The starting design is a 75-residue minibinder that lays a three-stranded sheet across the helices of its target, a DUF4180 domain-containing protein.

Target sequence: MKIEKVEAAGGNIAIVSSNEILIEDVQSALDLMATVQYEADCDRIIINKSLISERFFDLKTRLAGEILQKFINYRKKLAIVGDFSVYSSQSLKDFIYESNKGNAIFFLPSEEQAIEKLSI

Starting binder: MRRLTRAERRERARAIRREAAAEQGVEIDDAAFRALDEAPDLNVVVLELSDGDRLMYVEADGDDDGEPFAILLPR

A model of the two together, with the target as the first chain:
Amino acid sequence: MKIEKVEAAGGNIAIVSSNEILIEDVQSALDLMATVQYEADCDRIIINKSLISERFFDLKTRLAGEILQKFINYRKKLAIVGDFSVYSSQSLKDFIYESNKGNAIFFLPSEEQAIEKLSI
Amino acid sequence: MRRLTRAERRERARAIRREAAAEQGVEIDDAAFRALDEAPDLNVVVLELSDGDRLMYVEADGDDDGEPFAILLPR
Repeated sequence: MKIEKVEAAGGNIAIVSSNEILIEDVQSALDLMATVQYEADCDRIIINKSLISERFFDLKTRLAGEILQKFINYRKKLAIVGDFSVYSSQSLKDFIYESNKGNAIFFLPSEEQAIEKLSI
Repeated sequence: MRRLTRAERRERARAIRREAAAEQGVEIDDAAFRALDEAPDLNVVVLELSDGDRLMYVEADGDDDGEPFAILLPR
């Protein structure tokens, strides 16, 4: 796992890369938050969609909701970068739309947009 | 988007109110309950609570045996 820090309004944002899936359950999401906080002192994280288990994007698993609630409760922010038009589930599209209107987890098409969104 | 009968819509709204209280410690007041009861059939509904917090309620597509979930969104 590699952490790159980018200076932005309110401090640094952590761009995290890896050869392995970083988020596959609630515990791994909590571990990611803790590791980024410990190593980089960042409350705002950017990762690529490829680093997240596809189970997250299947709302029947409840993973997306549980993880979103954790980011909210710990006052951390996550931007997930990728192409979300590949998903056909209407409930997932609606969840992404509403999550993007919130303050915790954002689904965005590019790293540039992720940095911009998290800097607000 | 699945159409619900009037009775099914009311029961959905009651279930959401019960779960908000039990799982999140959140009271959905009568005004928010009415807004939920009257809302279009959506998989995801966001409710404004009397204290300014919001509740996002989510039902997965084609979920025959799953339970909906809710996320408390502070203002």

The binder's V44, M56, V58 and I71 surround target F95. To one side, the binder's N43 and D61 meet the target around S91, while its A60, D63 and F69 cover the stretch from L59 to G65. All structures and binding effects here are computed, and none has been tested by experiment.

## R10V + E19A

Both mutations remove a charge from the binder's first helix, where neither residue has a lasting contact with the target. The mutant is predicted to bind worse, and it cannot be placed reliably on the target. The starting contacts do not explain the loss.

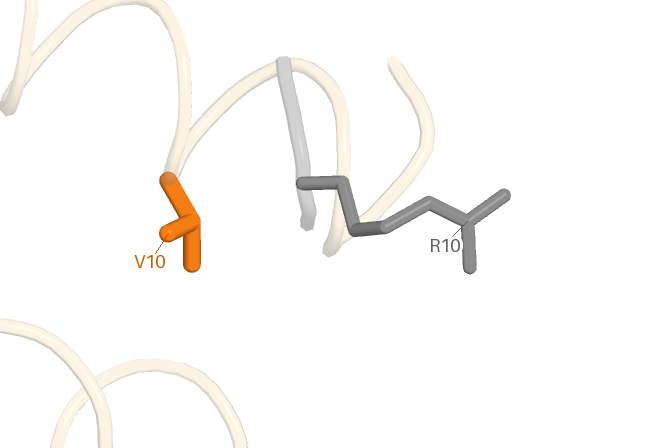
R10V overlaid on the earlier design's pose, with the old side chain gray and the new one orange; target residues, blue in other close-ups, are too distant to appear. Only one of the repeated predictions is pictured each time, with dashes for its possible hydrogen bonds; the discussion ignores those that don't recur across predictions.

## M56S

M56, on the binder's second strand, lies against target F95 and E98. With serine here, predicted binding is far worse. No dependable bound arrangement emerges, probably because a short, polar side chain leaves a gap beside the F95 ring.

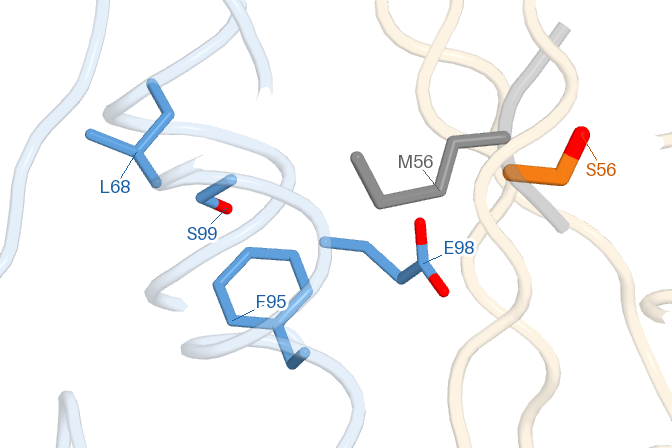
M56S with target L68, F95, E98 and S99.

## E67V + L72P

The binder's loop residue E67 grazes target R62, and its L72, on the third strand, makes a backbone hydrogen bond to target Q69. The pair is predicted to bind much worse, with no clear docking position. Proline lacks an amide hydrogen and distorts strands, so it is the likelier cause, though it is not tested alone.

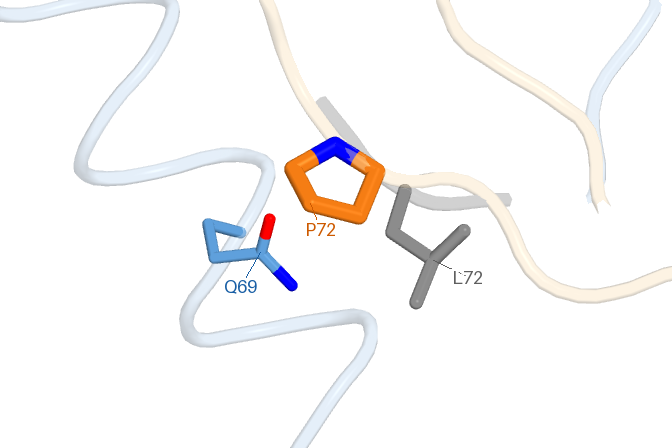
L72P beside target Q69.

## V58M + D63Y

V58 reaches target F95 from the second strand, while the binder's loop residue D63 rests against target K60. Modelled binding falls sharply, and the binder's placement becomes uncertain. Methionine may crowd F95, or tyrosine may suit the lysine less well than an acid does.

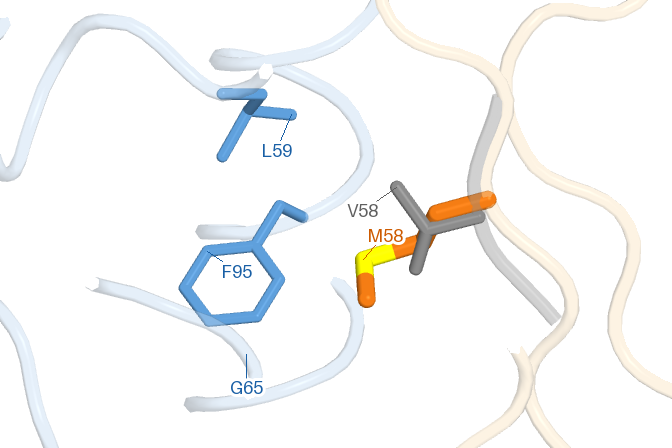
V58M with target L59, G65 and F95.

## V44L

On the first strand, V44 fits among target D94, F95 and E98. Leucine is predicted to bind worse. There is no trustworthy complex to inspect, but the site may prefer valine's compact, beta-branched shape, which also suits a strand.

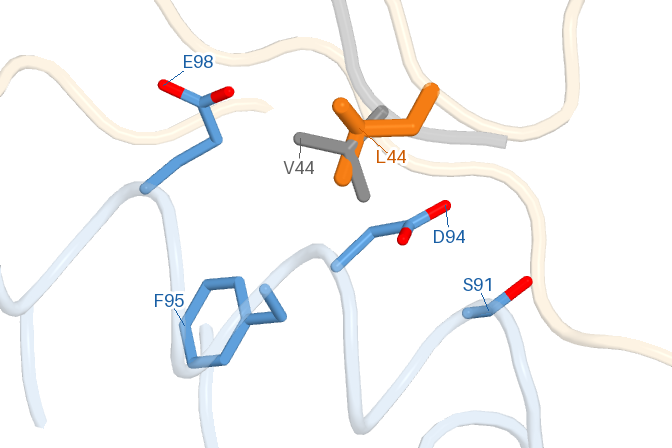
V44L among target S91, D94, F95 and E98.

## N43Y + I71Q

The binder's loop residue N43 touches target S91, and its I71, on the third strand, sits among target G65, L68, Q69 and F95. This mutant is expected to bind far worse and finds no well-defined position. Burying a polar amide at 71 is plausibly costly, although the bulky tyrosine could also contribute.

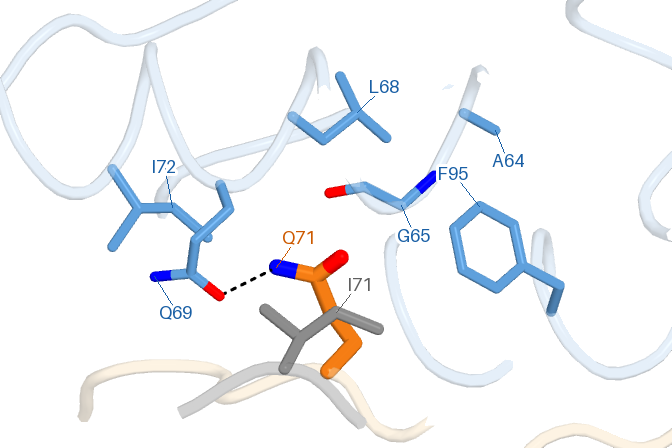
I71Q with target G65, L68, Q69, I72 and F95.

## D61T

From a binder loop, D61 hydrogen-bonds to target S89 and S91 and to the backbone of Q90 and S91. Threonine makes predicted binding much worse, leaving the bound geometry unresolved. A carboxylate is well suited to capping the start of a helix, and neutral threonine probably cannot take over that role.

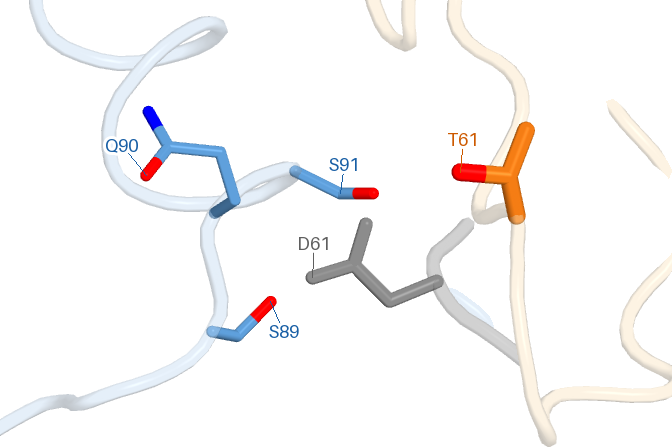
D61T beside target S89, Q90 and S91.

## Q24H

Q24, in the binder's first helix, only brushes target Q69. The histidine mutant is predicted to bind better and replaces the starting design as the baseline. H24 settles against Q69, the binder's E19 and E23 gain salt bridges to target R62, and its N43 bonds to target D94. Meanwhile, binder D63 loses target K60 and binder I71 loses Q69. The flat ring may help seat the helix against the target.

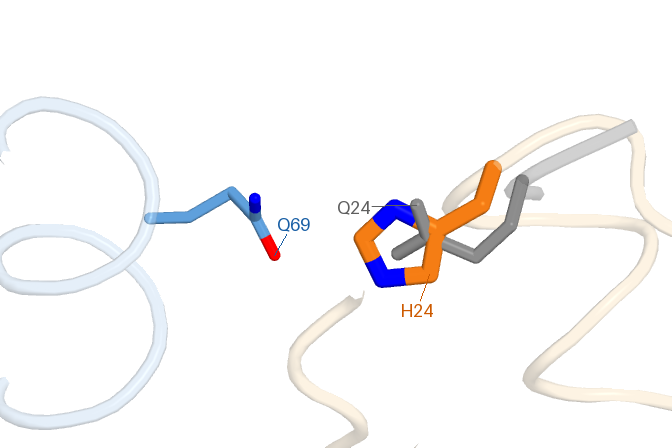
Q24H next to target Q69.

## V44Y + E67Q

In the baseline, V44 contacts target D94, F95 and E98, and E67 leans on target R62. Together the mutations are predicted to bind far worse. Q67 keeps its contact, while Y44 hydrogen-bonds to E98 but leaves F95. The binder's R54 pairs with E98 yet approaches the like charge of target K101, and the salt bridges to R62 disappear. Taken with V44L, this suggests limited room at 44.

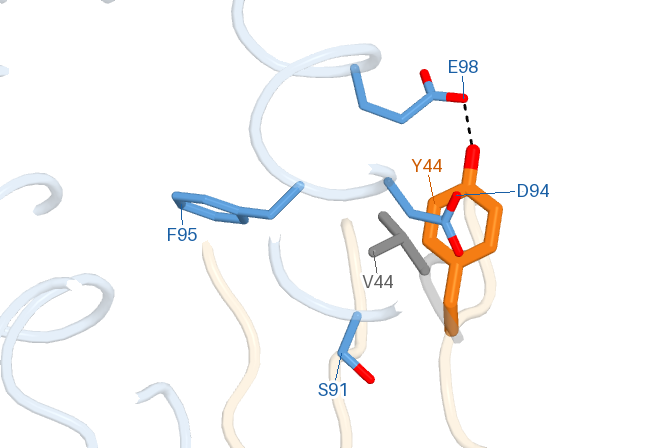
V44Y among target S91, D94, F95 and E98.

## N43A

The binder's N43 now hydrogen-bonds to target S91 and D94. Trimming it to alanine worsens predicted binding. A43 still touches S91 but makes neither bond, so the amide appears to offer something that simple contact cannot.

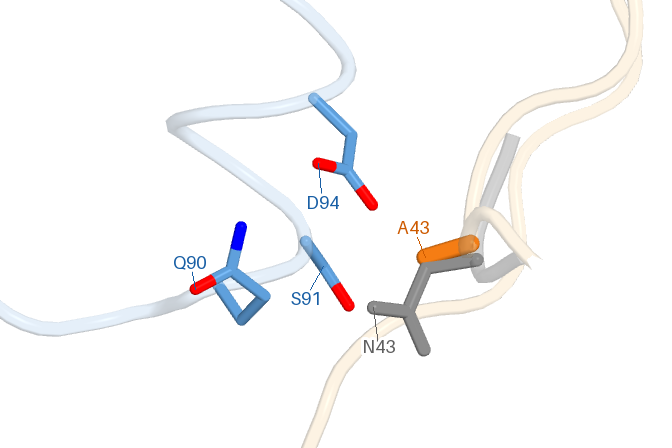
N43A with target Q90, S91 and D94.

## E19A + I71L

E19 forms a salt bridge with target R62, and I71 contacts target G65 and F95. The mutant is predicted to bind better, and both mutations enter the baseline. A19 gives up the bridge, while L71 reaches target L68 and Q69 as well as G65 and F95. Leucine probably fills this hydrophobic patch more fully, but its effect is not isolated from that of E19A.

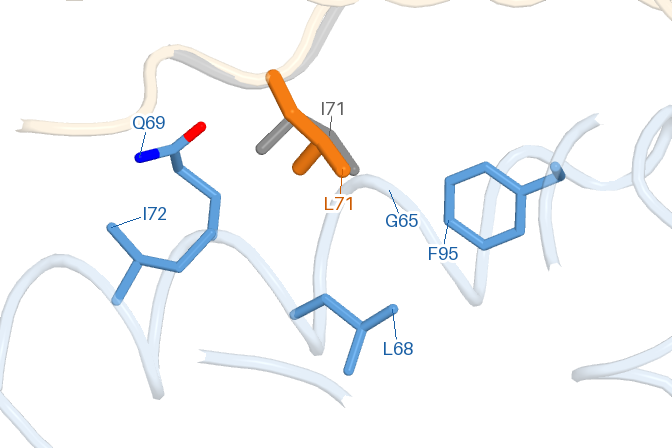
I71L with target G65, L68, Q69, I72 and F95.

## A19E + N43D

A19 stays clear of the target, whereas N43 touches target S91 and hydrogen-bonds to D94. With acids at both positions, the design is predicted to bind worse. The restored E19 only skims target R62. D43 bonds to the S91 backbone but puts a negative charge near D94, and binder E59 loses its backbone bond to S91. Repulsion is a likely contributor.

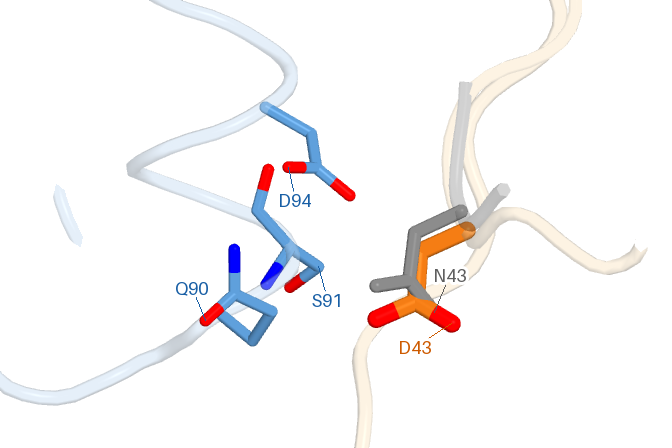
N43D beside target Q90, S91 and D94.

## I16F + N43D

The same mutation of N43, beside target S91 and D94, now accompanies one at I16, a first-helix residue off the interface. Predicted binding is far worse. F16 makes no lasting contact, and D43 again sits close to the charge of D94, despite keeping a backbone bond to it. Binder E59 loses its bond to S91, and binder D61 no longer rests against target Q90. Repulsion fits both N43D mutants, though the contacts do not clearly explain the larger drop here.

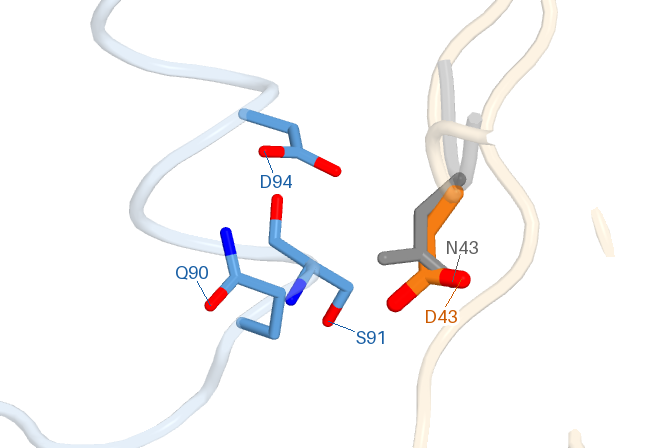
N43D with target Q90, S91 and D94.

## R17L + E48T

Neither R17 in the binder's first helix nor E48 on its first strand holds a contact with the target. The mutant is predicted to bind better, so both mutations are carried forward. The new side chains also stay off the interface. Elsewhere, binder R54 gains a bond to the backbone of target E98, and binder N43 trades its bond to D94 for one to S91. However, the binder's E23 and P68 lose their links to target R62, and its D41 nears the like charge of D94. The benefit is presumably indirect, perhaps through the binder's own fold.

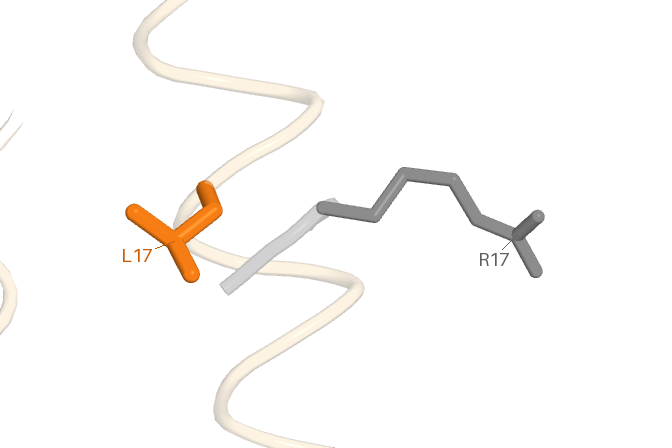
R17L, with no target residue near enough to draw.

## D61E

The binder's D61 hydrogen-bonds along target S89, Q90 and S91. Lengthening it to glutamate leaves predicted binding about the same, and the baseline keeps aspartate. E61 loses the bonds to the serine side chains but still bonds to the Q90 backbone and, through its own backbone, to S91. Set beside D61T, this suggests that the carboxylate matters more than its exact reach.

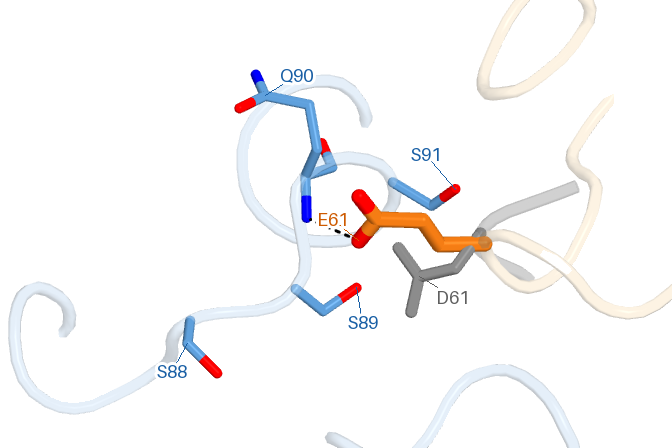
D61E with target S88, S89, Q90 and S91.

## D65W + R75H

The binder's loop residue D65 has no regular target partner, and its terminal R75 makes a backbone hydrogen bond to target N103. Predicted binding is essentially unchanged, and neither mutation is kept. W65 stays off the target and H75 preserves the bond, which probably depends little on the side chain.

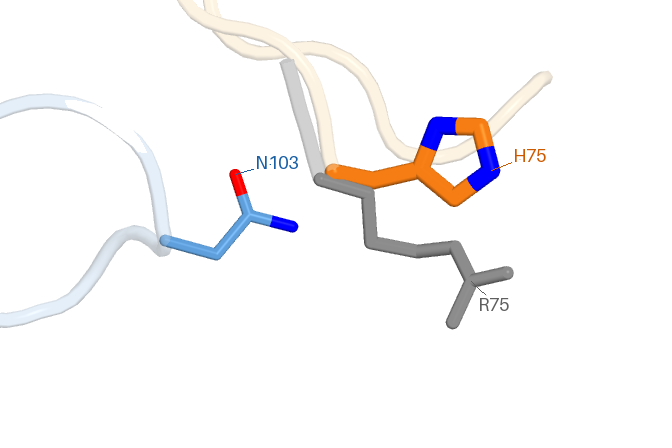
R75H beside target N103.

## E67S + L73K

E67 lies against target R62, while L73, on the third strand, now just reaches target I72. The pair is predicted to bind much worse. S67 makes only glancing contact with target K60 and R62, as K73 does with I72, E98 and G102. Binder R54 loses its hold on E98, and binder L71 parts from I72. The new lysine may disturb the R54 pairing, although the loosened contact at 67 could also matter.

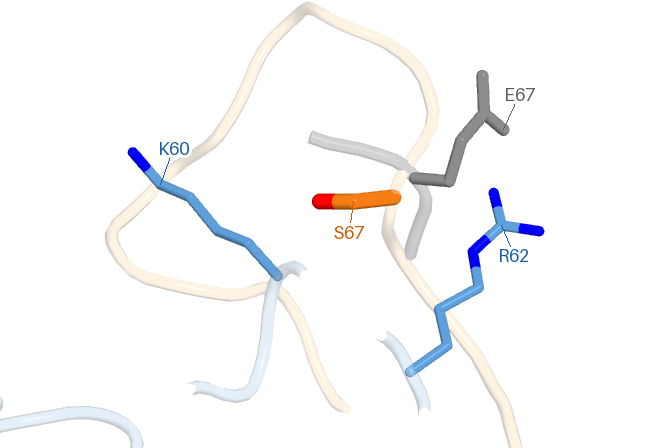
E67S with target K60 and R62.

## M56I + A60W

M56 spans target F95 and E98, and the binder's loop residue A60 nestles against target L59 and K60. This mutant is predicted to bind worse. I56 retains only F95, while W60 keeps alanine's partners. Binder D61 loosens its hold on target S89 and S91, and binder D63 no longer lies against K60. Isoleucine may lack the necessary reach, or tryptophan may displace the loop.

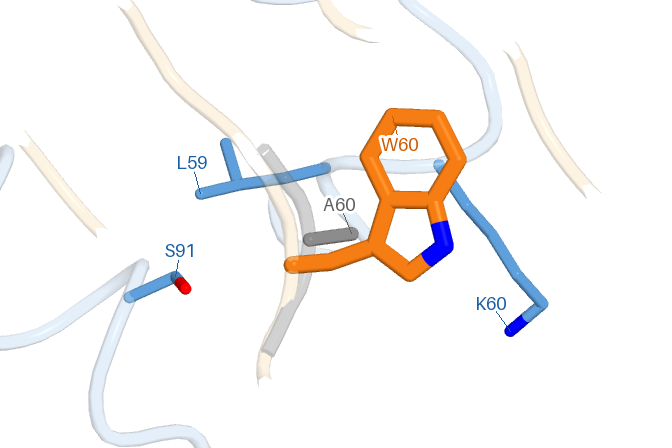
A60W with target L59, K60 and S91.

## The final design

The best design carries R17L + E19A + Q24H + E48T + I71L. It is predicted to bind far better than the start, with a confidently modelled interface.

Final binder: MRRLTRAERRERARAILRAAAAEHGVEIDDAAFRALDEAPDLNVVVLTLSDGDRLMYVEADGDDDGEPFALLLPR

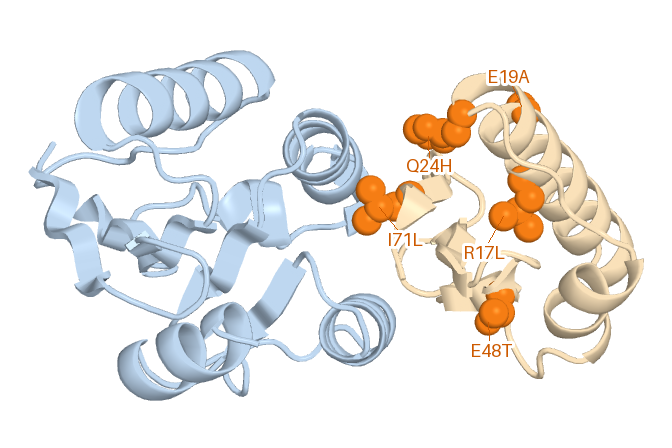
The final complex, with the target pale blue, the binder pale orange and side chains that differ from the start as orange spheres.

## What this target wants

The predictions favor a hydrophobic sheet face fitted around target F95: compact valines at binder positions 44 and 58, a long methionine at 56, phenylalanine at 69 and leucine at 71. Single mutations support the choices at 44 and 56, while the others rest on paired mutations or contacts alone.

Around that core, they favor a carboxylate at 61 for the start of the target helix at Q90, a neutral amide at 43 near target S91 and D94, and histidine at 24 against target Q69. The binder's R54 pairs with target E98, and its backbone at 72 bonds to Q69.

The predictions argue against larger side chains at 44, serine at 56, threonine at 61 and alanine at 43. Less certainly, because these come in pairs, they also disfavor an acid at 43, bulk at 58 or 60, a polar residue at 71, proline at 72 and lysine at 73.